Client: The target is the CRISPR-associated endonuclease Cas2 from Candidatus Nomurabacteria.

Target sequence: MKQPYWERATFTELIISHLLSCKSKSLQTKILRNLVEGRDKQKKQAFSQSLYRLKKQGFIKLIKDDIVLDHKKYINAKSTSTYFKKEENTDGVMVMFDIPEEKRKIRDWLRKQLKLWGFIMIQQSVWFGKGKLTDNFKNHLELLGIKKNIKIFSAVKIKI

Starting binder: MTKEELRRLYRLLLEAAQAFSKALGFTEEETKELEKKFGQLYRIYALAERSGLPGKATREVKFEIPGWRFTFEFDFEVEEEE

Consultant: All structures and binding effects discussed here are computer predictions, not laboratory measurements.

Client: In the first trial, what happens to binding when the binder carries Q40E and W68Y?

Consultant: It probably deteriorates. Position 40, in the binder's second helix, has no lasting target contact as either residue. Trp68, in its second strand, lies against the target's Ala155, Val156 and Lys157, whereas tyrosine reaches only Lys157. The smaller ring may cover too little, though the swaps are not separated. The starting design remains the parent.

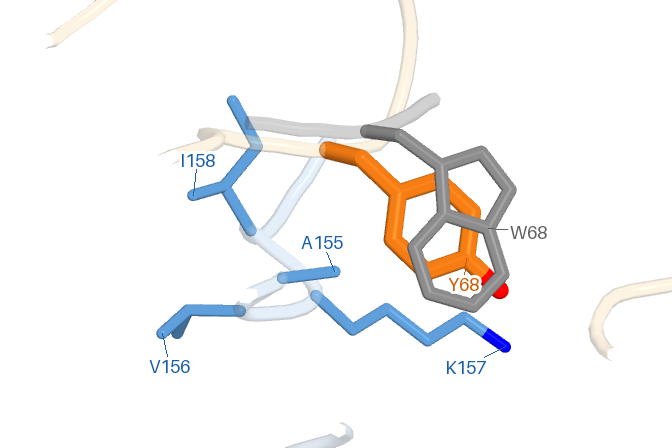
W68Y beside the target's Ala155, Val156 and Lys157, with the old side chain gray, the new one orange and target residues blue. Each close-up shows one of several predicted models, with close polar atoms joined by dashes; the description keeps to bonds found in a majority of the models.

Client: Will L12R with L24P let the binder engage the target more strongly?

Consultant: No, far less strongly, by prediction. In the parent's first helix, Leu12 touches the target's Met96, and Leu24 its Phe128. The variant has no reliable placement, so its contacts are unknown. Proline could distort the helix, but neither swap can be singled out.

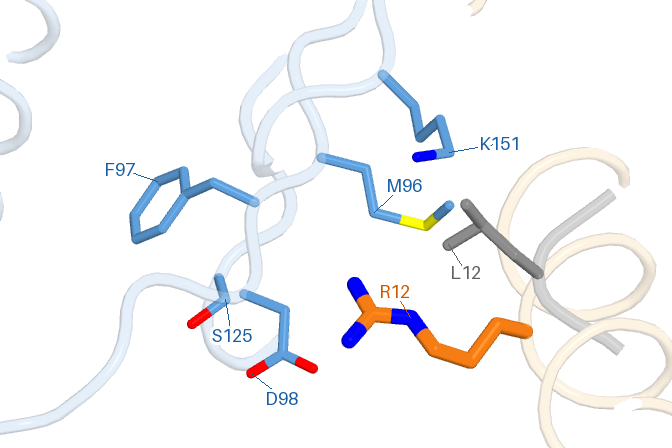
L12R with the target's Met96, Phe97 and Asp98.

Client: Would K56E likely compromise the binder's hold?

Consultant: Unlikely; the hold probably stays the same. Lys56, in the binder's first strand, forms a salt bridge with the target's Glu142, and glutamate finds no stable partner. That bridge seems to contribute little. The parent is unchanged.

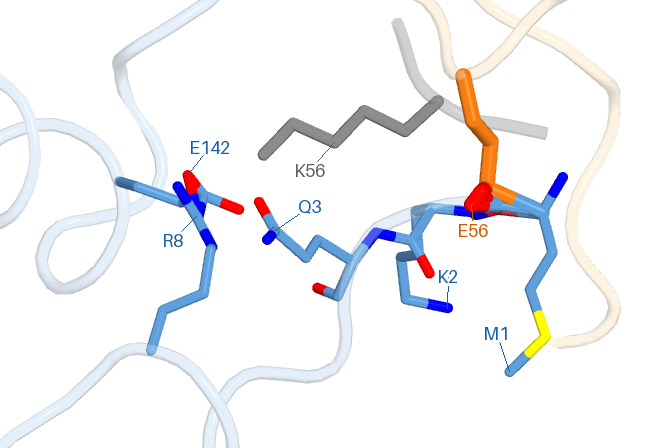
K56E with the target's Glu142 and Arg8.

Client: What does F70M do to binding?

Consultant: It probably stays level. Phenylalanine and methionine both rest on the target's Ala155 from the second strand, while contacts elsewhere shift a little. An aromatic ring appears unnecessary here, but the swap is not kept.

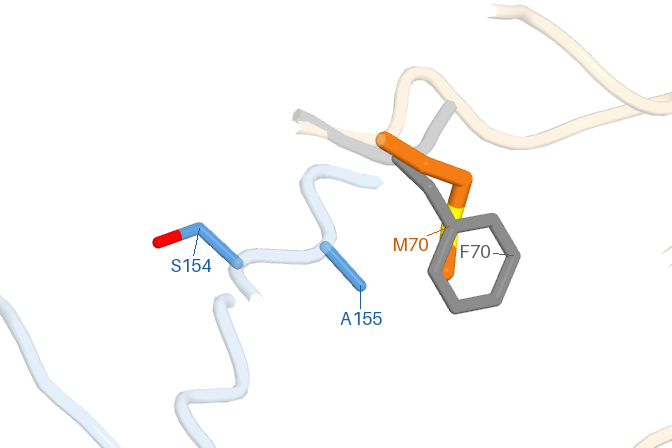
F70M with the target's Ser154 and Ala155.

Client: Will R69Y plus E77W strengthen engagement?

Consultant: No, it is predicted to weaken. In the second strand, Tyr69 preserves arginine's backbone hydrogen bond to the target's Val156 and its packing against Ile158. Further along, Glu77 has no regular partner, and tryptophan only grazes the target's Lys148. These contacts do not explain the decline.

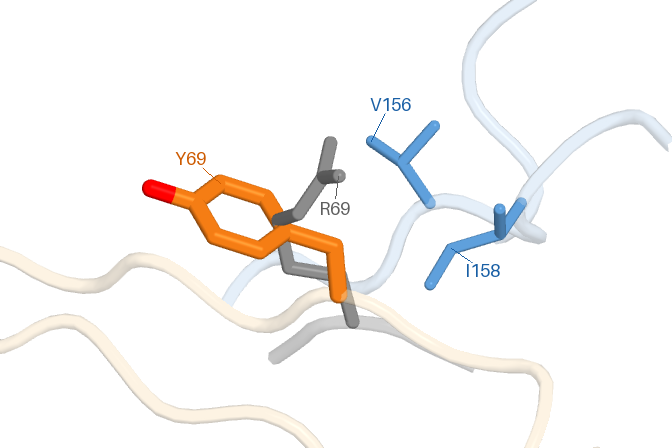
R69Y with the target's Val156 and Ile158.

Client: Would F20W together with W68I loosen the hold?

Consultant: Yes, probably severely, and no dependable complex emerges. The parent's Phe20, in the first helix, nestles among the target's Met94, Phe128, Phe153 and Ala155. Tryptophan might crowd that hydrophobic site, while isoleucine lacks the broad face that the binder's Trp68 lays along the target strand. Either or both could be responsible.

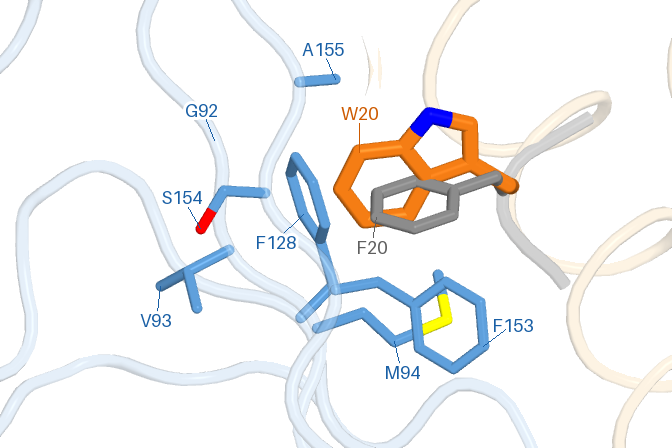
F20W among the target's Met94, Phe128, Phe153 and Ala155.

Client: How does binding respond to L24K and G67L?

Consultant: It probably deteriorates sharply, leaving the binder's position uncertain. Lysine puts a charge where the binder's Leu24 meets the target's Phe128. Gly67, in the loop before the second strand, makes a backbone hydrogen bond with the target's Ile158, possibly in a shape that leucine adopts poorly. Both explanations are inferences.

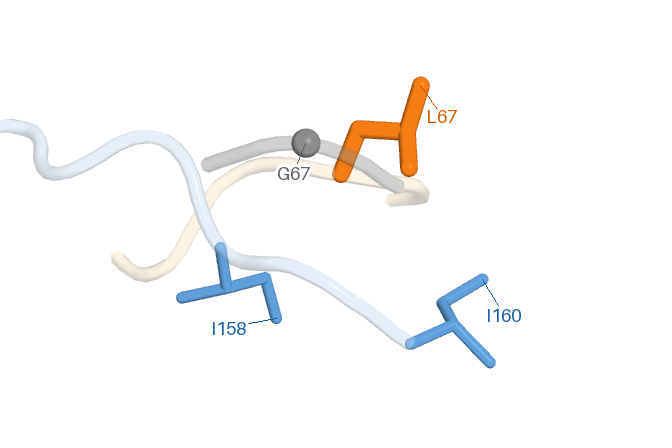
G67L with the target's Ile158 and Ile160.

Client: Will D75Y let the binder engage more strongly?

Consultant: Yes, the model expects so. Asp75, in the second strand, touches the target's Lys147 and forms a salt bridge with it. Tyrosine gives up the bridge but lies against both Lys147 and Lys148, whose long carbon chains can suit an aromatic ring. The binder's Glu73 also gains packing against the target's Lys138 and a backbone hydrogen bond with Ile152, suggesting closer strand pairing. This becomes the parent.

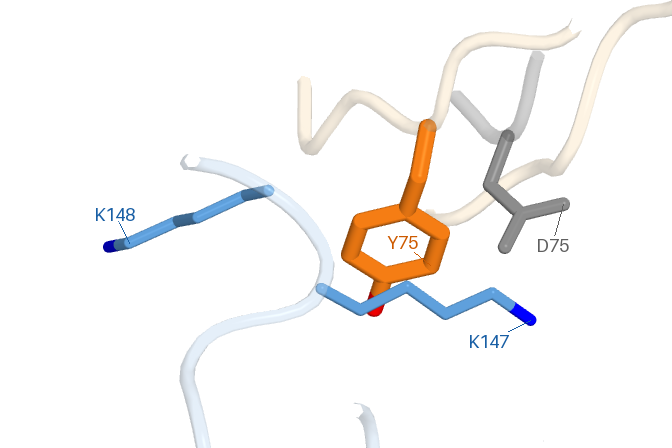
D75Y with the target's Lys147 and Lys148.

Client: Would F20L with T71V compromise the hold?

Consultant: Yes, likely. The binder's Leu20 still reaches the target's Met94 and Phe128, but loses Phe153, Ser154 and Ala155. In the second strand, Val71 retains threonine's backbone hydrogen bond to Ser154. An underfilled site around position 20 is plausible, although the swaps are not tested apart.

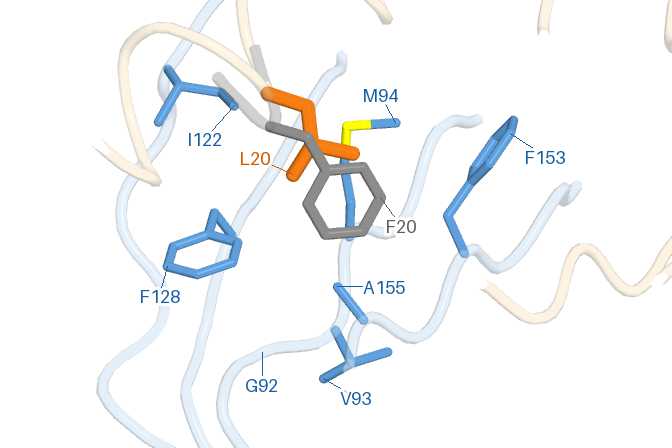
F20L among the target's Met94, Phe128, Phe153 and Ala155.

Client: What happens with A16E and R69M?

Consultant: Binding probably falls steeply, with no trustworthy arrangement of the pair. The parent's Ala16, in the first helix, sits against the target's Met96 and Phe153, where a larger, charged residue could be hard to bury. Methionine could in principle keep the binder's Arg69 backbone bond to the target's Val156, but its share of the loss is unknown.

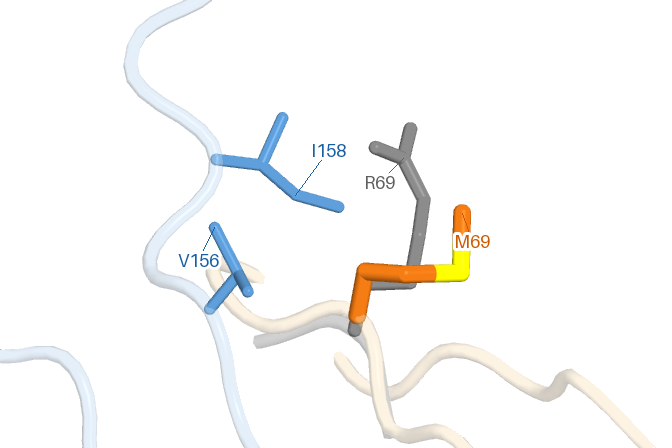
R69M with the target's Val156 and Ile158.

Client: Will L13Y make engagement stronger?

Consultant: No, it is predicted to be about as strong. In the first helix, Leu13 touches the target's Phe153, whereas tyrosine meets Lys151. The binder's Tyr45 also gains Lys151, while its Ala16 loses Phe153 and its Ala19 loses Met94. The gains and losses may cancel, and the parent keeps leucine.

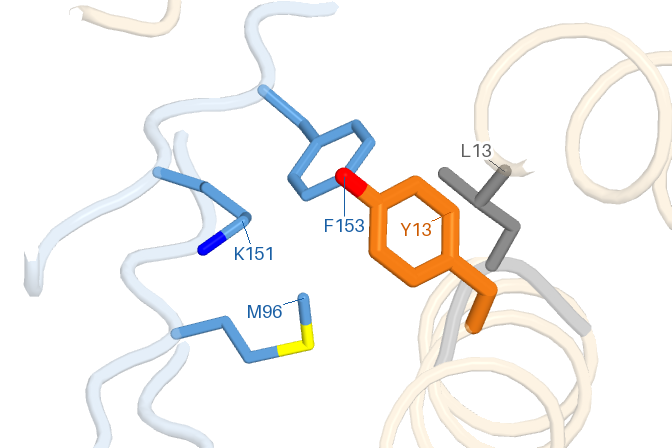
L13Y with the target's Met96, Lys151 and Phe153.

Client: Would E73F weaken the hold?

Consultant: Yes, it likely would. The binder's Phe73 keeps the backbone bond to the target's Ile152 and packs against Lys138, Lys147 and Ile152, but cannot form glutamate's salt bridge with Lys138. A bridge from the binder's Arg8 to the target's Asp98 also disappears. Charge pairing seems worth more at position 73 than extra packing.

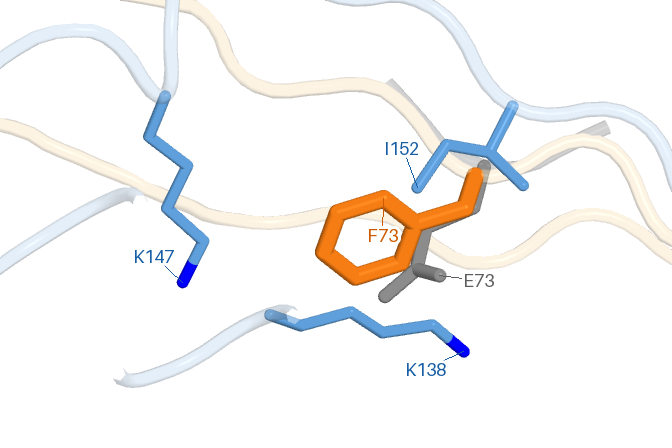
E73F with the target's Lys138, Lys147 and Ile152.

Client: What becomes of binding with E15N?

Consultant: It probably stays level. Glu15, in the first helix, donates little grip by that comparison: it hydrogen-bonds to the target's Gln123, while the shorter asparagine only brushes it at no evident cost. The parent stays as it is.

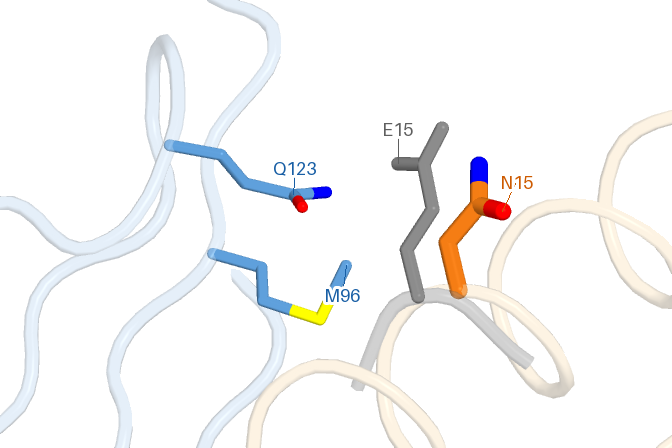
E15N with the target's Met96 and Gln123.

Client: Will L12R paired with F70L give stronger engagement?

Consultant: Yes, stronger in the prediction. The binder's Arg12 keeps leucine's contact with the target's Met96 and adds a hydrogen bond to the Gln124 backbone, as its long stem and polar tip allow. Leu70 still rests on the target's Ala155. The first helix's contacts shift too: Leu13 gains Met96, Leu24 gains Ala155, and Ala16 trades Met96 and Phe153 for Met94. Neither swap can take sole credit, and both enter the parent. Since arginine is tolerated here, L24P looks the likelier cause of the earlier collapse.

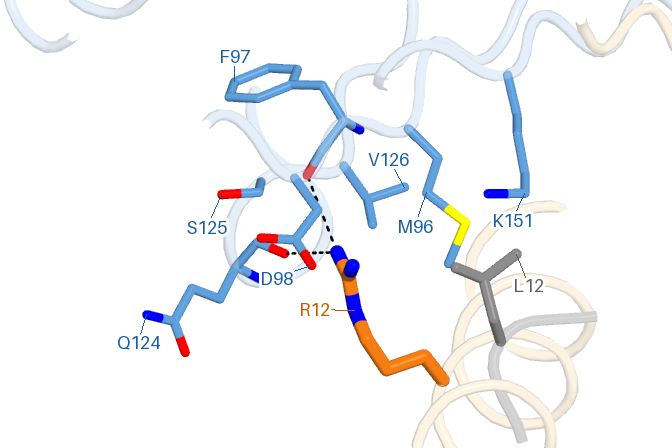
L12R with the target's Met96, Asp98, Gln124 and Ser125.

Client: Would E15V compromise the hold?

Consultant: Unlikely; the hold would probably tighten. In this parent, Glu15 only skims the target's Gln123, while valine settles against it. Given asparagine's neutral result, compact nonpolar packing may matter more than simply removing the charge. The swap is kept.

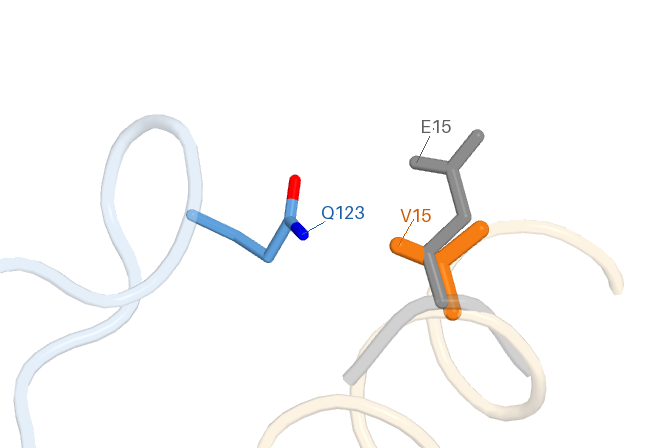
E15V with the target's Gln123.

Client: Which design is best overall?

Consultant: The one carrying L12R, E15V, F70L and D75Y. It is predicted to bind far better than the start, with a confidently modelled interface.

Its sequence: MTKEELRRLYRRLLVAAQAFSKALGFTEEETKELEKKFGQLYRIYALAERSGLPGKATREVKFEIPGWRLTFEFYFEVEEEE

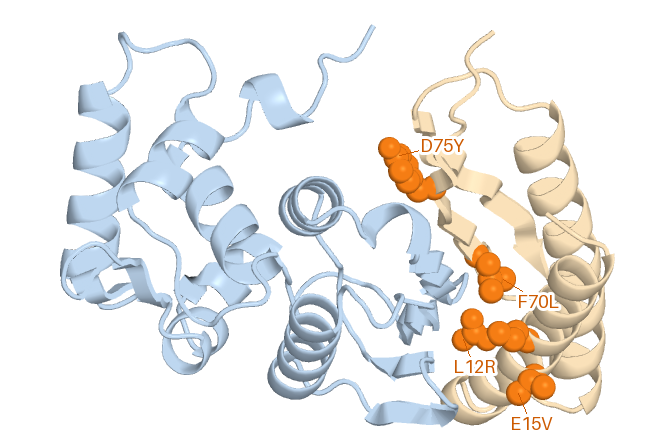
The whole final complex, with the target pale blue, the binder pale orange and side chains that differ from the start as orange spheres.

Client: What does this target want from a binder?

Consultant: The predictions favor a helix covering the target's hydrophobic patch of Met94, Met96, Phe128 and Phe153, beside a strand paired with its edge from Ile152 to Ile158.

On the binder's helix, they favor Phe20 in that patch, small Ala16, nonpolar Leu24, and Val15 against the target's Gln123. Arg12 fits over the target's Met96, though its gain comes jointly with Leu70 and its hydrogen bond is not seen consistently.

Along the binder's loop and strand, backbone bonds from Gly67, Arg69, Thr71 and Glu73 set the pairing. The favored side chains are a broad ring at 68, a hydrophobic residue at 70, an acid at 73 for the target's Lys138, and tyrosine at 75 against its Lys147 and Lys148. The salt bridge from binder position 56 appears dispensable.

The predictions argue against trading the binder's Glu73 for a nonpolar ring. Less certainly, because these swaps come in pairs, they discourage charge at 16 or 24, proline at 24, resizing Phe20, shrinking Trp68, and replacing Gly67 or Arg69.